The target is VapC45, a putative ribonuclease from Mycobacterium tuberculosis. The site considered here is a largely helical surface bordered by loops, and the binder is an antibody Fv.

Target sequence: MQPDRNLLADLDHIFVDRSLGAVQVPQLLRDAGFRLTTMREHYGETQAQSVSDHKWIAMTAECGWIGFHKDANIRRNAVERRTVLDTGARLFCVPRADILAEQVAARYIASLAAIARAARFPGPFIYTVHPSKIVRVL

Starting design: VH: QVQLVQSGAEVKKPGASVKVSCKASGYTFTYHILHWVRQAPGQGLEWMGWINPSNGRTNYAQKVQGRVTMTADTSTSTAYMDLRSLRSDDTAVYYCARPNPKELKYVWGQGTTVTVSS VL: DIVMTQTPLSLSVTPGQPASISCKSSQSVLFSFLNDFGYWYLQKPGQPPQLLIYEVSKRASGVPDRFSGSGSGTDFTLKISRVEAEDVGIYYCMQRWPGPLTFGQGTKVEIK

Modelled complex:
Amino acid sequence: MQPDRNLLADLDHIFVDRSLGAVQVPQLLRDAGFRLTTMREHYGETQAQSVSDHKWIAMTAECGWIGFHKDANIRRNAVERRTVLDTGARLFCVPRADILAEQVAARYIASLAAIARAARFPGPFIYTVHPSKIVRVL
Amino acid sequence: QVQLVQSGAEVKKPGASVKVSCKASGYTFTYHILHWVRQAPGQGLEWMGWINPSNGRTNYAQKVQGRVTMTADTSTSTAYMDLRSLRSDDTAVYYCARPNPKELKYVWGQGTTVTVSS
Amino acid sequence: DIVMTQTPLSLSVTPGQPASISCKSSQSVLFSFLNDFGYWYLQKPGQPPQLLIYEVSKRASGVPDRFSGSGSGTDFTLKISRVEAEDVGIYYCMQRWPGPLTFGQGTKVEIK
């Protein structure tokens, strides 16, 4: 099923955190038409390994981007949640660590309409991305 | 090189409006929120708001809410700050500024002096 | 909004002597975000502010090593190990988050 081109055109630019991997998930999302920048592309190979979560989250807020990442512990991640509140960042989190890259990409693709609707609003927020829905958790 | 070049000085009467421009070059204009900051004579720096050029969203300081409109023209890479119902205490140098997204360092325009006097 | 309070507001320094400027924010941040998003600027007459320090302690490109920044929580310090004539101007601290961008009142540094 091809993603809706109008929704993709309206969606803000995406930063893809290293927790989603450097290659496979970003490529699958690009093949589906998502406009994105990865951690390595933005910070370079060396710095990408050491950029802390609060720094890249703050960067997305200053760029007006949305962030995609993966975190099985999102409900208890106090540092990330506080950073989002303080900066007004807008994140979409896969709340699992144990699924394949294809399953991760499929979640974002299946939820494009919901993600695009949420991204029309200012932050701060975090949504978890499930196989067929998104749920606001911040 | 990243540059923010602002329009020239303006002299206005109370009740008038002013529109200051900020032309950006050397980077992807739509990838960075642009801030507006002003400085009254002999005073410190005061944030006025920001605009996201990619979608036109804005955030205004409460002190100027209702009197300011910030816009961006992506075809010319130019941001605008329109301040209406001018008062004498709006006399200031107006700066545009944007972060470097990697290090979150700020690049500033040269400033635009706006004088409001009867 | 975060209120940034600078001390002193004015400083008269003999050339070659050290100077120290303090900035205190109105809120404590448990995650040290102010440390990562704290800035020091120098504004010379007729010029826009020039960045000296970002991320609390990192010198911007071209800034001499006599400038150093430090701090944590609510307390931030700019130090000049040896003040030179070119260092005259008004120094501002700035924070980016939380909330809107806010500045200290400024510290005017003069040479005796």

Numbering runs sequentially along each chain, not by an antibody scheme. Binder residues carry the prefix VH or VL, and unprefixed residues belong to the target. Every structure and every change in binding described here is a computed prediction, not a measurement.

The site centres on the helix from H54 to C63, where both chains meet E62. VH also covers D12, H13, H42, W65 and R120, while VL reaches R82, D86 and T87. Each trial edits the template, meaning the best design so far, beginning with the starting design.

## Trial 1: VH R57N

In CDR-H2, VH R57 forms a salt bridge with D12, hydrogen-bonds to the backbone of A119 and R120, and lies near the like-charged R90. After VH R57N, the binder is predicted to show about the same affinity as the template, which stays unchanged.

Asparagine keeps the R120 backbone bond and rests against P122, while VH N55 picks up the bond to A119. Those contacts, and relief from repulsion by R90, may offset the lost salt bridge.

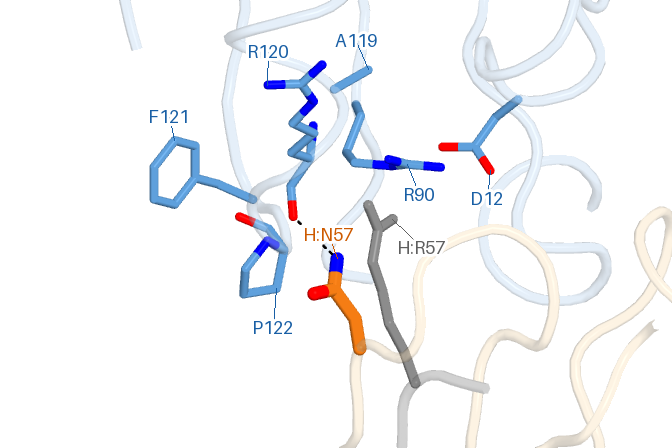
VH R57N near D12, R90 and R120, with the old side chain gray, the new one orange and target residues blue. These views use one predicted model apiece and draw its polar contacts as dashes; the text follows the consensus of the predictions, so the two can differ.

## Trial 2: VH I33R

VH I33, in CDR-H1, lies against E62 and shares a backbone hydrogen bond with it. Grafting VH I33R onto the template slightly improves its modelled grip on the target, and the edit is carried forward.

Arginine preserves both contacts and adds a hydrogen bond to the A61 backbone. Its long stem probably stands in for isoleucine while its tip supplies a donor.

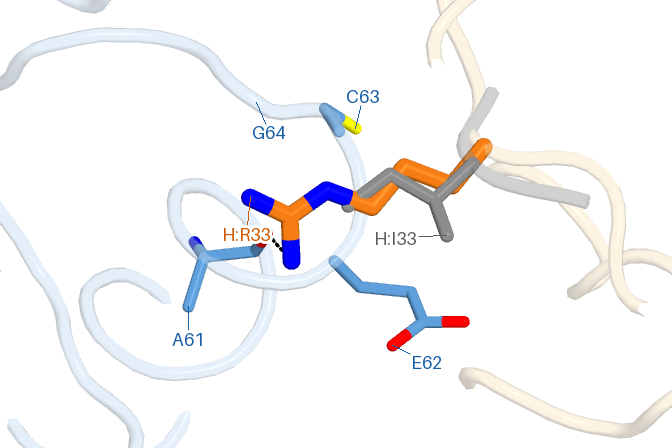
VH I33R beside A61, E62 and C63.

## Trial 3: VH R33Q + VL F31Y

VH R33 engages A61 and E62, and VL F31, in CDR-L1, leans on R82. With VH R33Q + VL F31Y, the predicted association deteriorates, and the pair is dropped.

Glutamine reproduces the arginine's contacts, and tyrosine adds one with D86. Elsewhere, VH gains a bond to K55 but loses contacts with H13, H42 and A58. These losses or the missing positive charge may matter, but neither edit can be singled out.

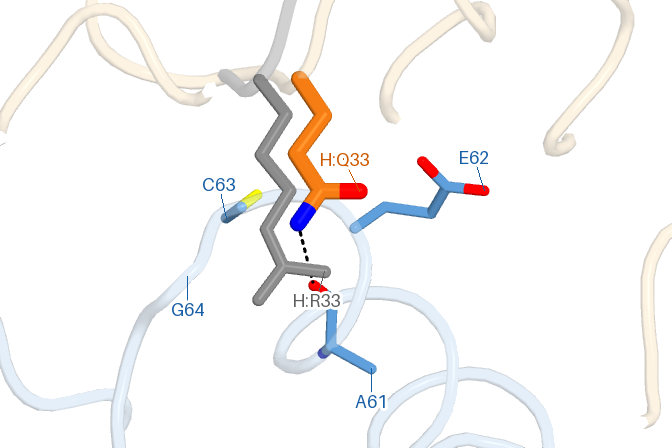
VH R33Q beside A61, E62 and C63.

## Trial 4: VH Y31I + VH N55H

VH Y31, in CDR-H1, sits against H13 and W65, and VH N55 hydrogen-bonds to D12. The pair VH Y31I + VH N55H leaves computed affinity about as it is, so the template stands.

Histidine maintains the D12 bond. Isoleucine touches H13 and bonds to W65 through its own backbone, leaving VH H32 to pack against that ring. The contacts appear to be redistributed with little net benefit.

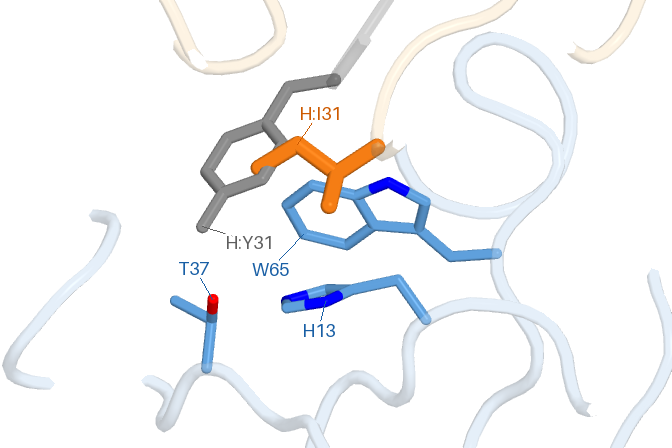
VH Y31I with H13, T37 and W65.

## Trial 5: VH Y31D + VL P98R

VH Y31 contacts the rings of H13 and W65, while VL P98, in CDR-L3, rests on D86. With VH Y31D + VL P98R, predicted binding goes down sharply, and both edits are discarded.

No reliable bound structure emerges, so there are no new contacts to inspect. Aspartate may be costly to desolvate against an aromatic patch, or removing proline may disturb the loop; the trial cannot separate the two.

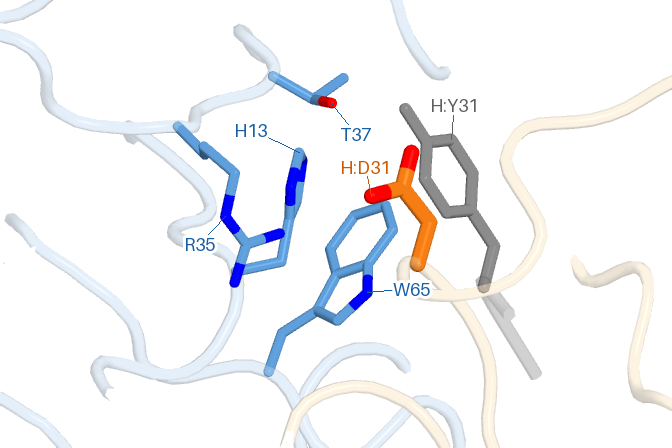
VH Y31D with H13, R35 and W65.

## Trial 6: VL F31L + VL W97F

VL F31 touches R82. VL W97, in CDR-L3, spans A58, E62, D86 and T87 and hydrogen-bonds to the T87 backbone. After VL F31L + VL W97F, the binder shows a predicted gain in affinity and becomes the template.

Phenylalanine gives up the hydrogen bond and the D86 contact but reaches A61. Leucine only grazes V79 and R82, while VL L30 settles against R82. The smaller ring may fit the helix face better, although the credit belongs to the pair.

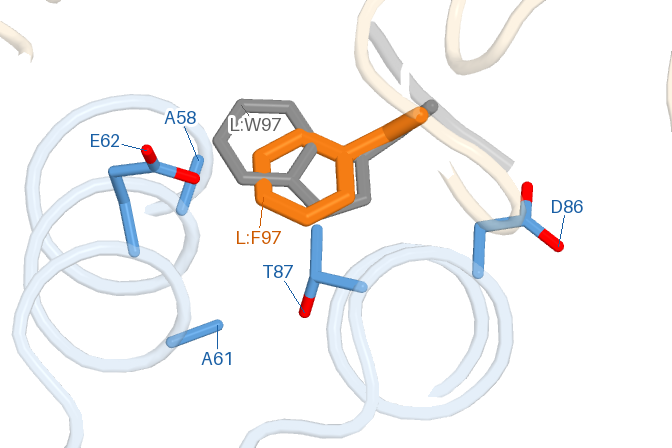
VL W97F among A58, A61, E62 and T87.

## Trial 7: VL F97H

VL F97 now nestles among A58, A61, E62 and T87. Grafting VL F97H onto the template greatly loosens its predicted grip, and phenylalanine stays.

The variant cannot be placed on the target with confidence. A polar imidazole is plausibly a poor partner for the alanine and threonine methyl groups here, where the larger, more hydrophobic phenylalanine and tryptophan are both accommodated.

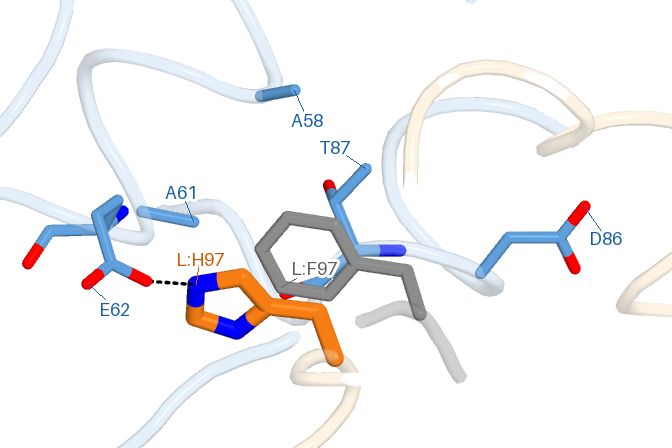
VL F97H among A58, A61, E62 and T87.

## Trial 8: VL L34M

VL L34, in CDR-L1, lies against V79. With VL L34M, the modelled association seems to hold, and the template is unchanged.

Methionine finds no lasting partner, and VL F33 replaces VL L30 against R82. The V79 contact therefore probably contributes little.

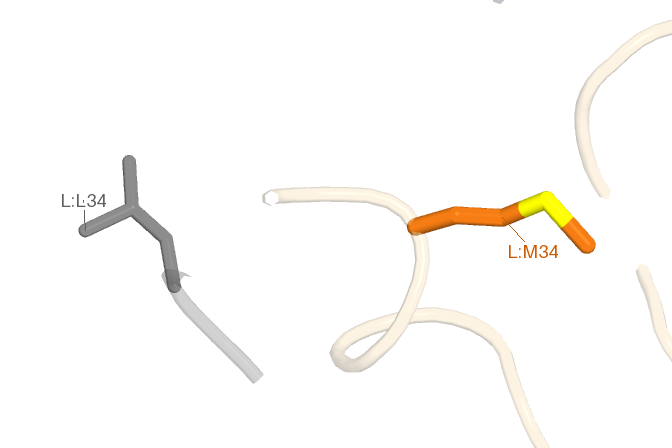
VL L34M, with the old binder laid onto the new pose and no target residue near enough to draw.

## Trial 9: VH K102V

VH K102, in CDR-H3, rests against Y43. The edit VH K102V is expected to leave affinity essentially as it is, and it is not kept.

Valine touches both H42 and Y43, while nearby VH L104 loses contact with A58. Packing seems achievable with either side chain, and the lysine's charge appears dispensable.

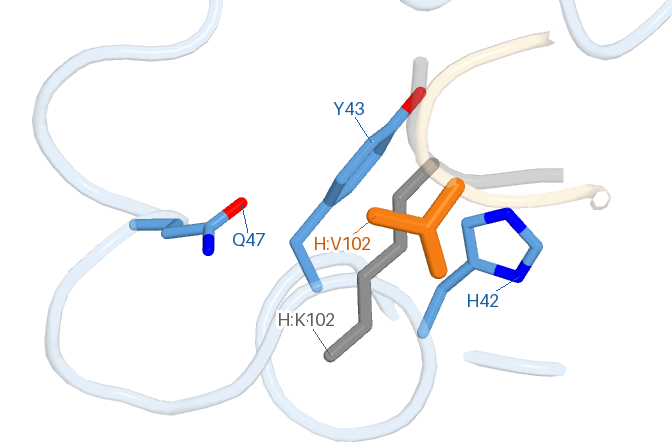
VH K102V near H42, Y43 and Q47.

## Trial 10: VH Y31W

In the current template, VH Y31 packs only against W65. With VH Y31W, predicted binding stays put, as does the template.

Tryptophan covers both H13 and W65, while CDR-H3 gains some contacts and sheds others. Extra aromatic surface alone apparently brings no net advantage.

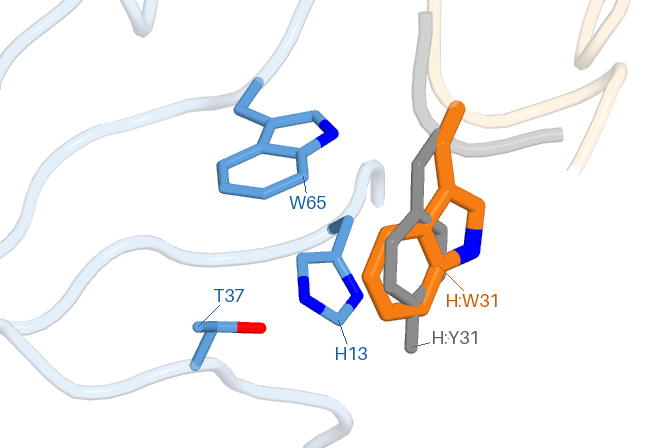
VH Y31W with H13, T37 and W65.

## Trial 11: VH Y31L

The edit again replaces VH Y31, whose ring lies on W65. After VH Y31L, the binder shows a gain in computed affinity, and leucine joins the template.

Leucine contacts H13 and W65, its backbone hydrogen-bonds to W65, and VH R33 gains contact with C63. Tryptophan offers the packing without that bond, and isoleucine, tried with a second edit, offers the bond without packing on W65. Leucine may benefit from achieving both.

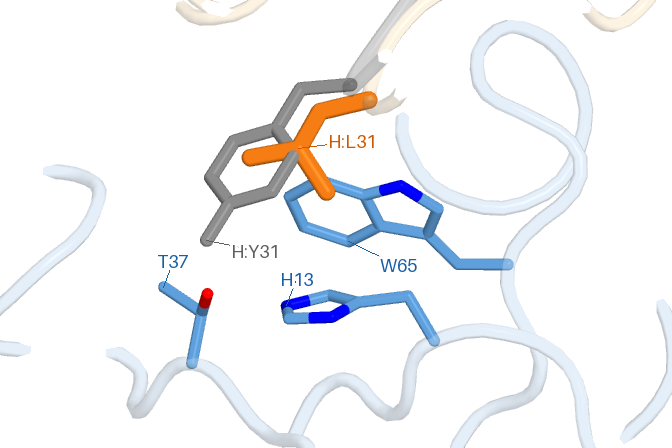
VH Y31L with H13, T37 and W65.

## Trial 12: VL D36Y

VL D36, in CDR-L1, hydrogen-bonds to H54 and lies against H54 and K55. Grafting VL D36Y onto the template leaves its predicted grip about the same, so aspartate remains.

Tyrosine keeps the H54 interactions but loses K55, and CDR-H3 rearranges its contacts around H42. A hydrogen-bonding group seems sufficient here, with or without a negative charge.

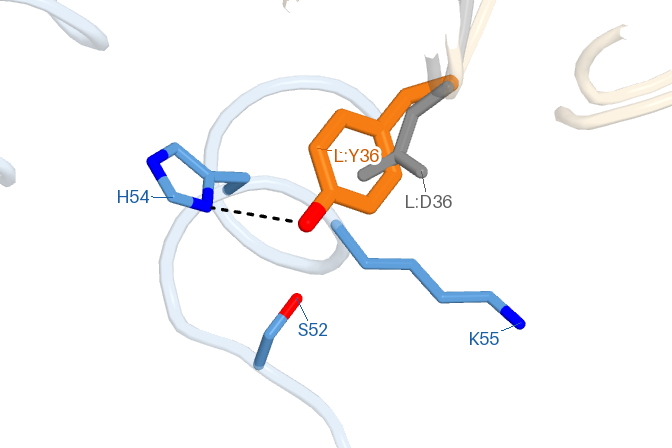
VL D36Y near S52, H54 and K55.

## Trial 13: VH R57N

VH R57 still pairs with D12 near R90, bonds to the A119 backbone and lies along R120. With VH R57N on this template, the predicted association deteriorates, and arginine is retained.

Asparagine now merely brushes R120, and new bonds from VH N52 to the G64 backbone and VH S54 to D12 apparently fail to compensate. In trial 1, the same residue bonds to R120 and reaches P122. The cost of losing arginine probably depends on whether its replacement finds such contacts.

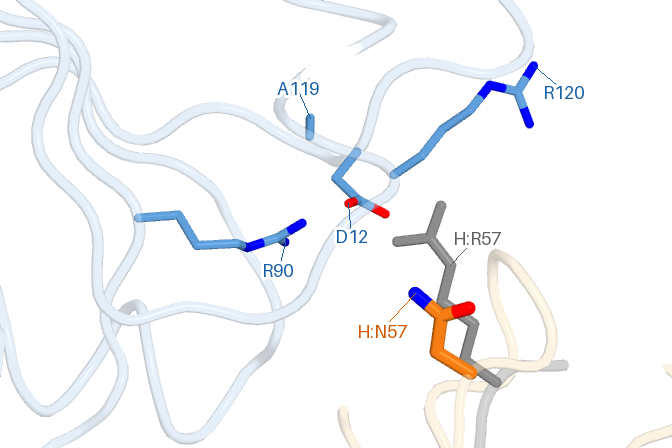
VH R57N near D12, R90, A119 and R120.

## Trial 14: VH H32E + VH P101S

VH H32 makes only glancing contact with C63 and W65, while VH P101 rests on H42 and bonds to it through its backbone. The pair VH H32E + VH P101S leaves predicted affinity much as it is, and neither edit is adopted.

Glutamate just skims C63. Serine loses the packing but keeps the backbone bond, which suggests that the proline ring is not essential.

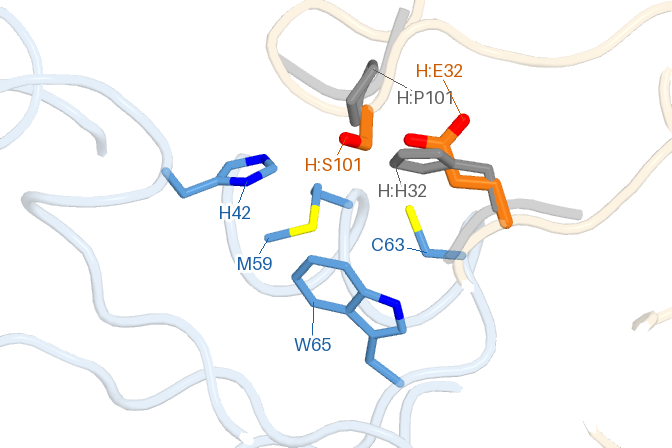
VH H32E + VH P101S with H42, M59, C63 and W65.

## The resulting design

The best design is the template from trial 11, carrying VH Y31L + VH I33R + VL F31L + VL W97F. Its predicted binding is far better than that of the starting design, and its interface is modelled with confidence.

Final design: VH: QVQLVQSGAEVKKPGASVKVSCKASGYTFTLHRLHWVRQAPGQGLEWMGWINPSNGRTNYAQKVQGRVTMTADTSTSTAYMDLRSLRSDDTAVYYCARPNPKELKYVWGQGTTVTVSS VL: DIVMTQTPLSLSVTPGQPASISCKSSQSVLLSFLNDFGYWYLQKPGQPPQLLIYEVSKRASGVPDRFSGSGSGTDFTLKISRVEAEDVGIYYCMQRFPGPLTFGQGTKVEIK

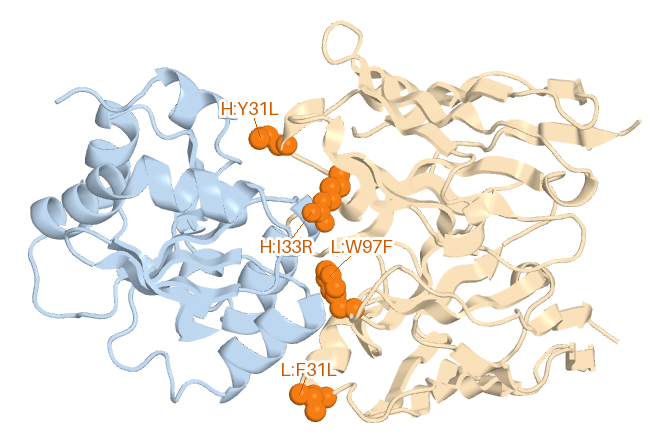
The whole final complex, with the target pale blue, the binder pale orange and side chains that differ from the start as orange spheres.

## What the target wants

The modelled interface is built around E62, which forms a salt bridge with VL R96 and hydrogen bonds with VH H35 and VH Y106. VL E55 pairs with K55 nearby. None of these binder positions is varied, so their importance is inferred from structure alone.

Around this core, the predictions favor moderately sized hydrophobic side chains: leucine at VH 31 against H13 and W65, and phenylalanine at VL 97 against A58, A61 and T87, introduced together with leucine at VL 31. They also favor arginine, slightly at VH 33, where it reaches the A61 backbone, and, in the final setting, at VH 57, where it pairs with D12. The replacements tried at VL 34, VL 36, VH 32, VH 101 and VH 102 make little difference.

The predictions weigh heavily against histidine at VL 97 and the combination VH Y31D + VL P98R, and less heavily against VH R33Q + VL F31Y. They also caution against assuming that an edit tolerated on one template will be tolerated on the next.